Ranking nanobody variants against FliS

The target is FliS, a bacterial flagellar secretion chaperone. The site considered here is mostly helical, with both hydrophobic and charged side chains.

Target sequence: MTMNNPYQTYRNNAILTATKEELTLMLYDGALKFCNQSIRALEDKNFELAHQLNMRVQDIIQEFQLSLDDQYEISGSLALLYDYLLRRTIEGNIQKSIEIMEEVRELLKELRDTWKEAMQLAKKKPVAQVVNE

Starting nanobody: EVQLVESGGGLVQPGGSLRLSCAASGFTTDNYVDSWVRQAPGKGLEWVATIISLLKYIDYVDSVKGRFTISRDNAKKSLYLQMNSLRAEDTAVYYCARLGLFSDPGFYRGQGTLVTVSS

The predicted pose of the binder on its target:
């Protein structure tokens, strides 16, 4: 679904020209930011703020779940991982558990780093021309 | 049917202010990359500002930083651009544009509202 981005002809800002892969990386970075902030709020016993930030993390995980294409085998494995991640994020919110949210943070970081590495490898493939513009 | 409708354009003197609005209807989520873009007479489109509410992200083109403010009211399904200290070079048709995330991967743009900054 990266073949039709109408902003690619307007080269004024990286967001306007971002591919869906780059937007995905931004979503991972946002989830990590909010997860970190939620952990700090829990440490400060600001449970209302921790809840609001946790809900942001949940919203982002739900965007990832909606991105999956059931036609590919790897999508099934990601679906299970995202479902686990969402359930742990919810449980961390219910229990106000720093430990669960640290687990969520680590899983999100692994996913983000894996995605970033895959994007960089795709850029290095020689003569990998695509007519999907 | 999804729709974006801009309003608030008009004629204003240099140094003046205008507030542009963009009403969004028919969208089932609020998870979008929302932008203002503009087209000066005889020129191409220029990106002005972007807000991504899900990420609490806002950014502007350098020429409008400090003068323009983008904002959203999710309850009213509306995007705004507050334009202060307007200059003649800000004269353009202003469009709101909406690029979907994974939940709605489409691109949408309104029909535009004209801003003229002239003595």
């Amino acid at each position: 679904m990266t073949m039709n981005n109408p902003y690619q002809t307007y080269r004024n800002n990286a967001i306007l020209t971002a591919t869906k892969e780059e937007l995905t990386l931004m979503l991972y970075d946002g989830a990590l930011k909010f997860c970190n902030q939620s952990i700090r709020a829990l440490e400060d016993k600001n449970f209302e703020l921790a809840h609001q930030l946790n809900m942001r993390v949940q919203d982002i995980i739900q965007e990832f779940q909606l991105s999956l294409d059931d036609q590919y085998e790897i999508s099934g494995s990601l679906a299970l991982l995202y479902d686990y991640l969402l359930r742990r994020t919810i449980e961390g919110n219910i229990q106000k558990s720093i430990e669960i949210m640290e687990e969520v943070r680590e899983l999100l970081k692994e996913l983000r780093d894996t995605w970033k590495e895959a994007m960089q490898l795709a850029k290095k493939k020689p003569v990998a021309q695509v007519v999907n513009e | 049917e999804v729709q974006l409708v801009e309003s608030g354009g008009g004629l204003v003197q240099p140094g003046g202010s205008l507030r542009l609005s963009c009403a969004a209807s028919g969208f089932t989520t609020d998870n979008y990359v929302d932008s203002w873009v503009r087209q000066a007479p005889g020129k191409g489109l220029e990106w002005v500002a972007t807000i991504i509410s899900l990420l609490k992200y806002i950014d502007y083109v350098d020429s409008v930083k400090g003068r323009f403010t983008i904002s959203r009211d999710n309850a009213k399904k509306s995007l705004y651009l507050q334009m202060n200290s307007l200059r003649a070079e800000d004269t353009a048709v202003y469009y709101c544009a909406r690029l979907g995330l994974f939940s709605d991967p489409g691109f949408y743009r309104g029909q535009g509202t004209l801003v003229t900054v002239s003595s």

Every structure and binding outcome here is computed by a structure prediction model, not measured. Residues are numbered sequentially along each chain, not by an antibody scheme. Each step makes swaps in the template, the best binder so far, and is compared with it.

Problem. The model cannot place the starting nanobody reliably, so Phe102, in its CDR3 loop, has no known partners. What does Phe102Gln do?

Solution. The variant underperforms in silico and is dropped. Its placement is also uncertain, so contacts offer no explanation.

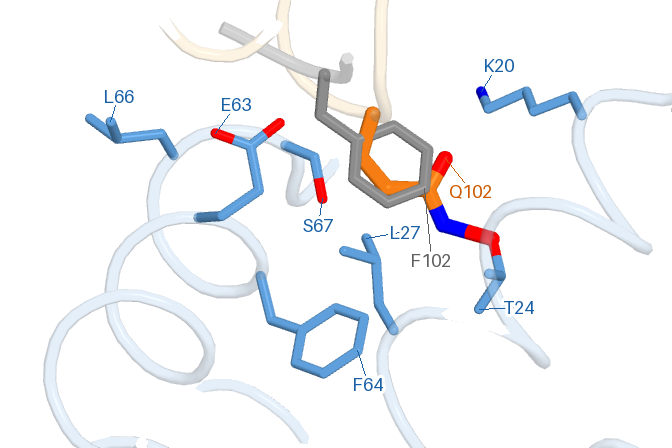
Phe102Gln near target Leu27, Glu63 and Phe64, with the old side chain gray, the new one orange and target residues blue. In every panel, a dashed line is a polar contact in that particular model; some don't hold up in repeat predictions, and the text doesn't count them.

Problem. Tyr57Ser removes a ring from CDR2, and Arg98Asn a charge from CDR3. Neither old residue has dependable contacts. How does the pair fare?

Solution. It comes out behind in the prediction. The binder still has no settled position, and neither swap can be singled out.

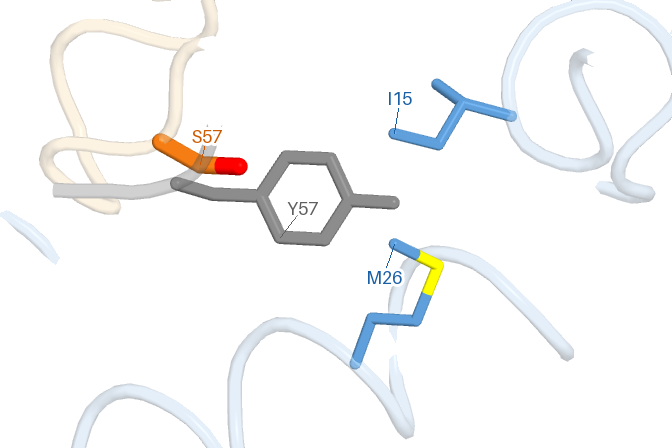
Tyr57Ser beside target Ile15 and Met26.

Problem. Pro105Trp replaces a rigid CDR3 residue, its partners unknown, with a large aromatic one. What follows?

Solution. By the model, this variant is less likely to bind. There is no trustworthy interface to tell us why.

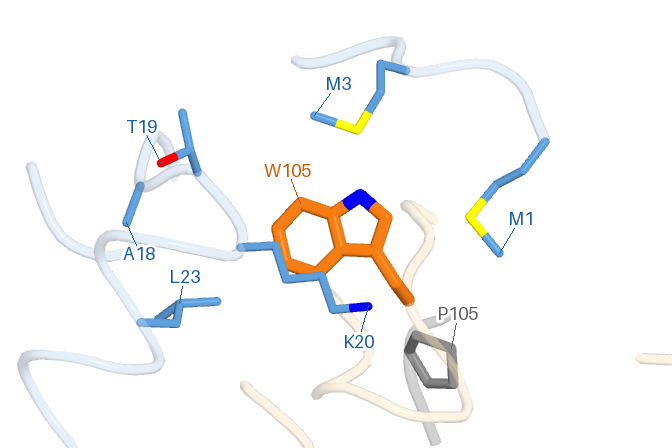
Pro105Trp with target Ala18, Thr19, Lys20 and Leu23.

Problem. Leu55Ile and Tyr57Val put beta-branched side chains at CDR2 positions with no established contacts. Which way does the ranking move?

Solution. The pair is inferior by the score, and its docking is too uncertain to suggest a cause. The starting design remains the template.

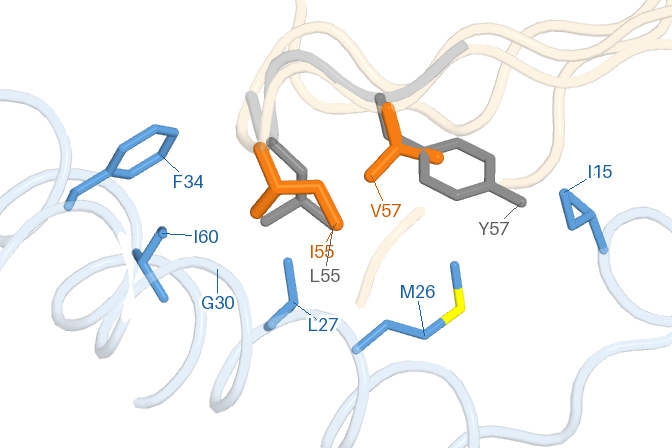
Leu55Ile and Tyr57Val near target Ile15, Met26, Leu27 and Ile60.

Problem. In CDR3, where the old contacts are likewise unknown, Leu99Arg adds a positive charge and Phe102Leu trades a ring for a smaller hydrophobic group. What happens?

Solution. This design comes out far ahead in the prediction and becomes the template. It now docks convincingly. Binder Arg99 hydrogen-bonds to the backbone of target Ile15, Leu16 and Ala18. Binder Leu102 nestles among target Lys20, Leu23, Thr24, Leu27, Glu63, Phe64 and Ser67, its backbone bonding to Glu63. Arginine plausibly suits exposed carbonyls at a helix end, while leucine fits between helices, but this step cannot divide the credit.

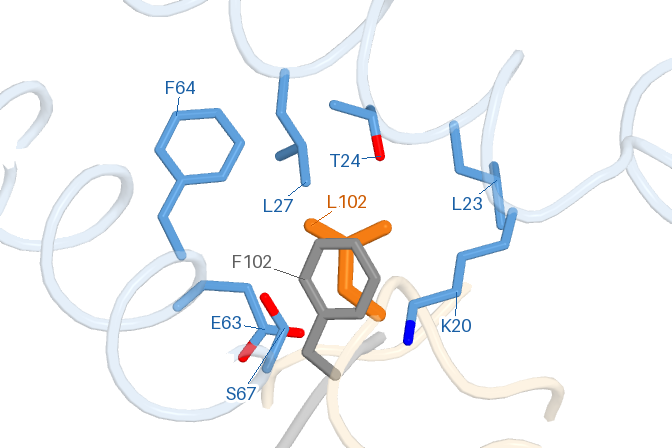
Phe102Leu among target Leu23, Thr24, Leu27 and Phe64.

Problem. Binder Leu55, in CDR2, rests against target Met26 and Leu27. What should we expect from Leu55His?

Solution. The variant is far less likely to bind, by the model. His55 keeps both neighbors and adds a hydrogen bond to the Met26 backbone. That bond probably fails to repay the cost of burying a polar ring against a hydrophobic surface.

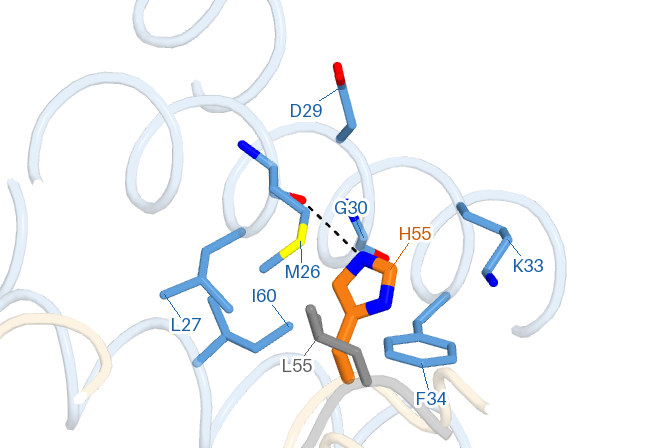
Leu55His beside target Met26, Leu27 and Gly30.

Problem. Ile52, in CDR2, only grazes target Met26. Does the extra bulk of Ile52Trp matter?

Solution. The two designs come out about level, and the template stays. Trp52 reaches target Ile15, Leu23, Met26 and Leu27, but binder Leu102 loses its packing against target Leu23 and Glu63. Gains and losses across the interface may cancel.

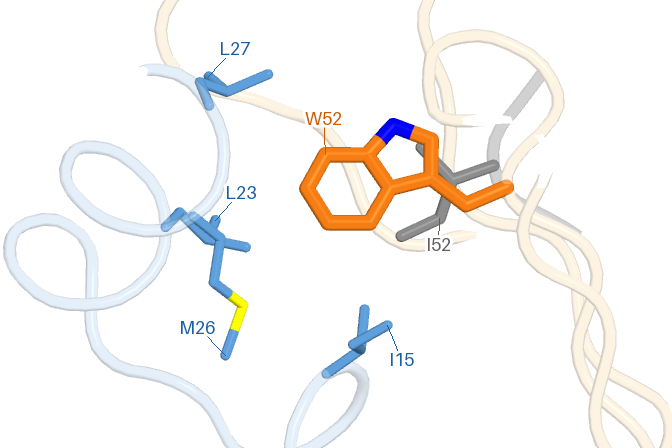
Ile52Trp with target Ile15, Leu23, Met26 and Leu27.

Problem. Asn31, in CDR1, touches and hydrogen-bonds to target Glu63, while binder Leu55 lies on target Met26 and Leu27. How do Asn31His and Leu55Ile fare together?

Solution. They outperform the template in silico, and both are carried forward. His31 hydrogen-bonds to target Asp59 as well as Glu63. Ile55 keeps the leucine's neighbors, adds target Gly30 and Ile60, and bonds through its backbone to target Lys33. Histidine may span the acidic patch better, and isoleucine may fit more snugly. Neither is tested alone, and Leu55Ile also belongs to an earlier losing pair.

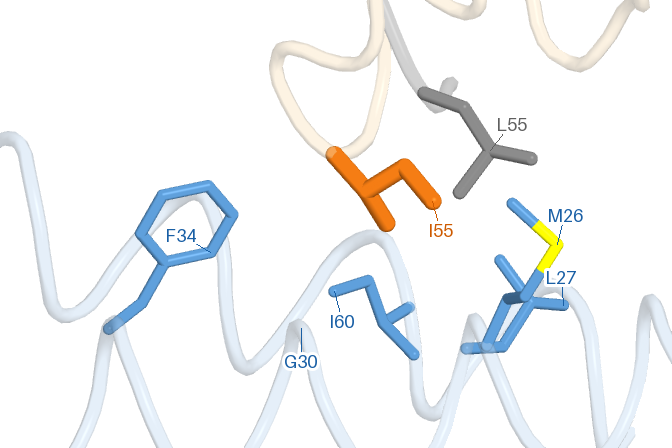
Leu55Ile among target Met26, Leu27, Gly30 and Ile60.

Problem. In this template's CDR3, Arg99 bonds to the backbone of target Ala18, and Phe107 leans on target Tyr7. What comes of making both acidic, with Arg99Asp and Phe107Asp?

Solution. The result is far inferior by the score. Asp99 hydrogen-bonds to target Tyr10, and Asp107 forms a salt bridge with target Arg11. These apparently cannot replace what is lost: aspartate has no aromatic face and cannot donate a hydrogen bond to a carbonyl.

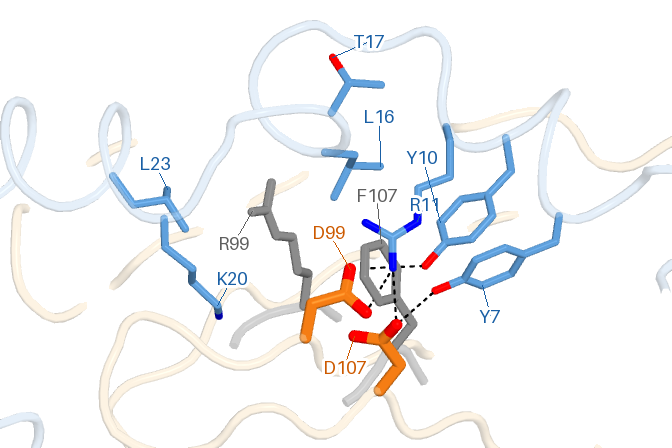
Arg99Asp and Phe107Asp near target Tyr7, Tyr10 and Arg11.

Problem. Binder Leu102 sits among target Leu23, Thr24, Leu27, Glu63, Phe64 and Ser67. What does the small, polar substitute in Leu102Ser do?

Solution. It underperforms in silico. Ser102 hydrogen-bonds to target Thr24 and stays in touch with Glu63, but the other packing disappears. The likely cost is a largely hydrophobic pocket left unfilled.

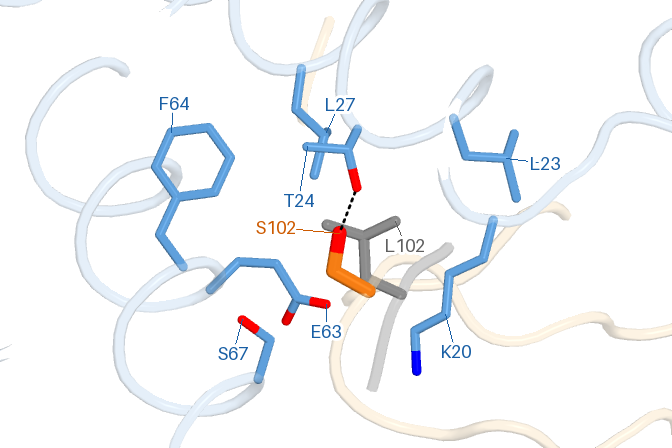
Leu102Ser with target Thr24, Leu27, Glu63 and Phe64.

Problem. Val33 in CDR1 just brushes target Leu23, and Leu101 in CDR3 presses against it. Where do Val33Pro and Leu101Phe leave the design?

Solution. They leave it far behind in the prediction. Pro33 meets target Ile15, and Phe101 covers target Leu23, Leu27 and Glu63, yet binder Leu102 and Ser103 lose their hydrogen bonds to Glu63. Either swap may push CDR3 out of position.

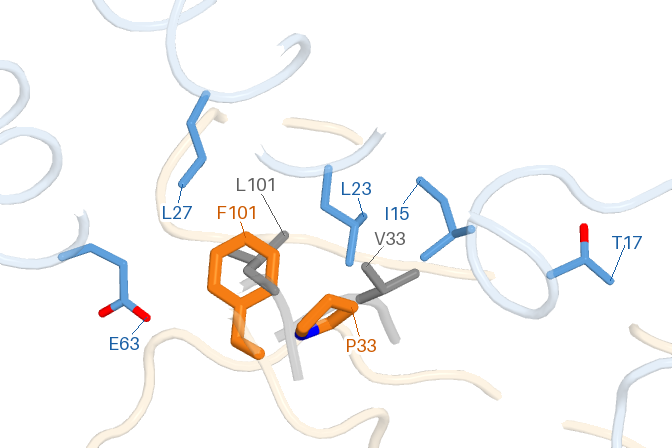
Leu101Phe and Val33Pro near target Ile15, Leu23, Leu27 and Glu63.

Problem. Binder Arg99 holds the backbone of target Ala18, and binder Leu102 occupies the pocket by target Leu27 and Phe64. What if Arg99Ser accompanies Leu102Ser?

Solution. The model finds this variant far less likely to bind and can no longer place it reliably. Since Leu102Ser alone costs less, the arginine probably contributes in its own right.

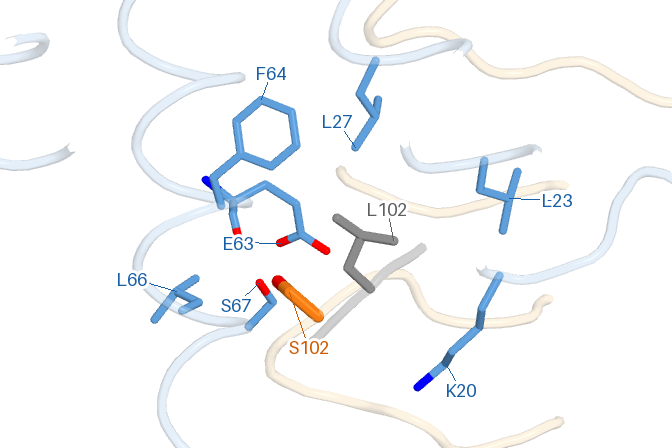
Leu102Ser, with the variant laid onto the template's pose, near target Leu23, Leu27 and Phe64.

Problem. Binder Lys56, in CDR2, lies against target Phe34 and the positively charged target Arg56. What is the effect of Lys56Asp?

Solution. The variant is superior by the score and becomes the template. Asp56 keeps the Phe34 contact and forms a salt bridge with target Arg56, so repulsion likely gives way to attraction. The pose also shifts, which may contribute: binder Asp59 pairs with target Arg11, and binder Phe107 leaves target Tyr7.

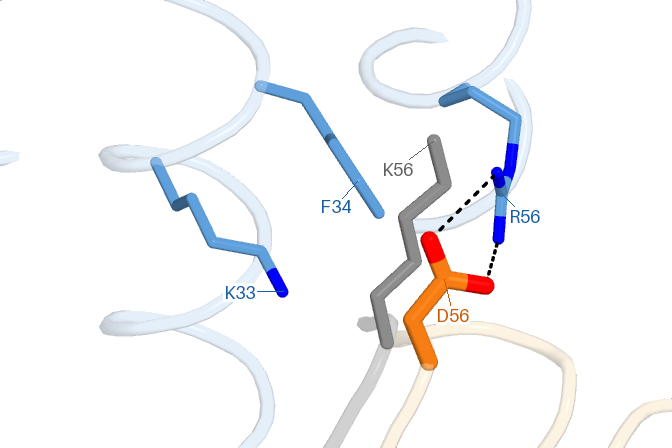
Lys56Asp beside target Lys33, Phe34 and Arg56.

Problem. Thr50 in CDR2 scarcely reaches target Ile15, and binder Leu101 now rests on target Leu27. How do Thr50Ile and Leu101Lys compare?

Solution. They come out behind in the prediction. Ile50 settles against Ile15, while Lys101 leaves Leu27 for target Glu63. Binder Tyr32 gains a hydrogen bond to Glu63, but binder His31 loses its bonds to target Asp59 and Glu63. Rearranging that network may cost more than the new contacts return.

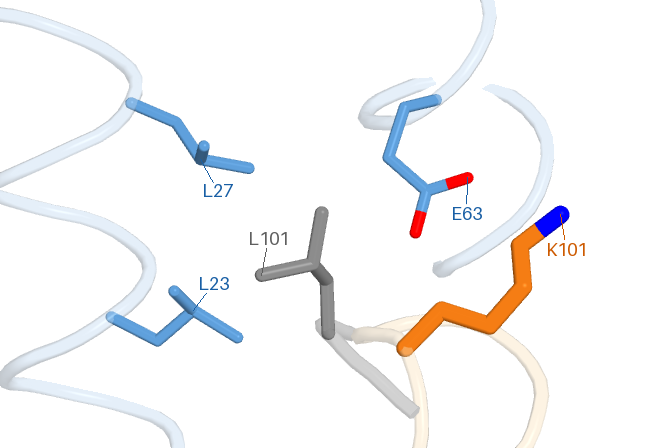
Leu101Lys with target Leu23, Leu27 and Glu63.

Problem. Binder Ile55 contacts target Met26, Leu27, Gly30 and Ile60. Ser103, in CDR3, hydrogen-bonds to target Glu63 and touches Leu66. What do Ile55Trp and Ser103Phe bring?

Solution. The pair underperforms by a wide margin in silico. Trp55 gains target Phe34 but gives up Gly30, Ile60 and the backbone bond to Lys33. Phe103 keeps Leu66 and the backbone bond to Glu63, but lacks serine's bonding hydroxyl. Excess bulk, lost hydrogen bonds or both could be responsible.

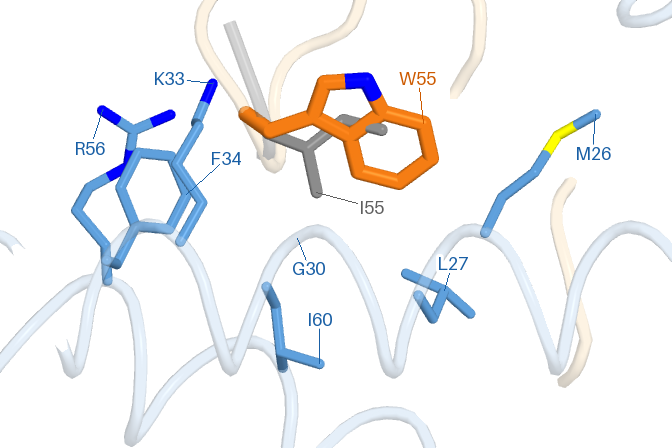
Ile55Trp among target Met26, Leu27, Gly30, Phe34 and Ile60.

The best design overall carries Asn31His, Leu55Ile, Lys56Asp, Leu99Arg and Phe102Leu. By the model, it is far more likely to bind than the start, and its interface is predicted with confidence.

Final nanobody: EVQLVESGGGLVQPGGSLRLSCAASGFTTDHYVDSWVRQAPGKGLEWVATIISLIDYIDYVDSVKGRFTISRDNAKKSLYLQMNSLRAEDTAVYYCARRGLLSDPGFYRGQGTLVTVSS

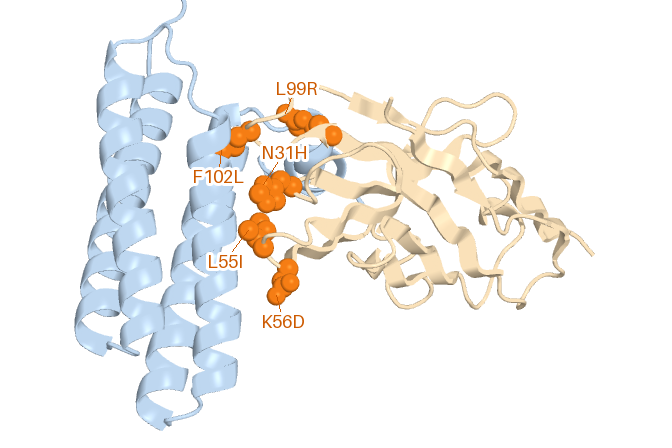
The whole final complex, with the target pale blue, the binder pale orange and side chains that differ from the start as orange spheres.

What, then, does FliS want from a binder? In CDR3, the predictions favor arginine at 99, bonding to the backbone of target Ile15, Leu16 and Ala18, and leucine at 102, filling the pocket by target Leu27 and Phe64. Alongside them, binder Leu101 covers target Leu27, and binder Ser103 hydrogen-bonds to target Glu63.

In CDR2, they favor a moderately sized hydrophobic side chain at 55, against target Met26 and Leu27, and an acidic one at 56, facing target Arg56. In CDR1, the best design has histidine at 31 bridging target Asp59 and Glu63, though its separate worth is untested.

The predictions disfavor histidine at binder position 55 and serine at 102. They also disfavor combinations that remove binder Arg99, put large rings at 55, 101 or 103, or disturb the hydrogen bonds around target Glu63. A new contact is best weighed against the contacts it displaces.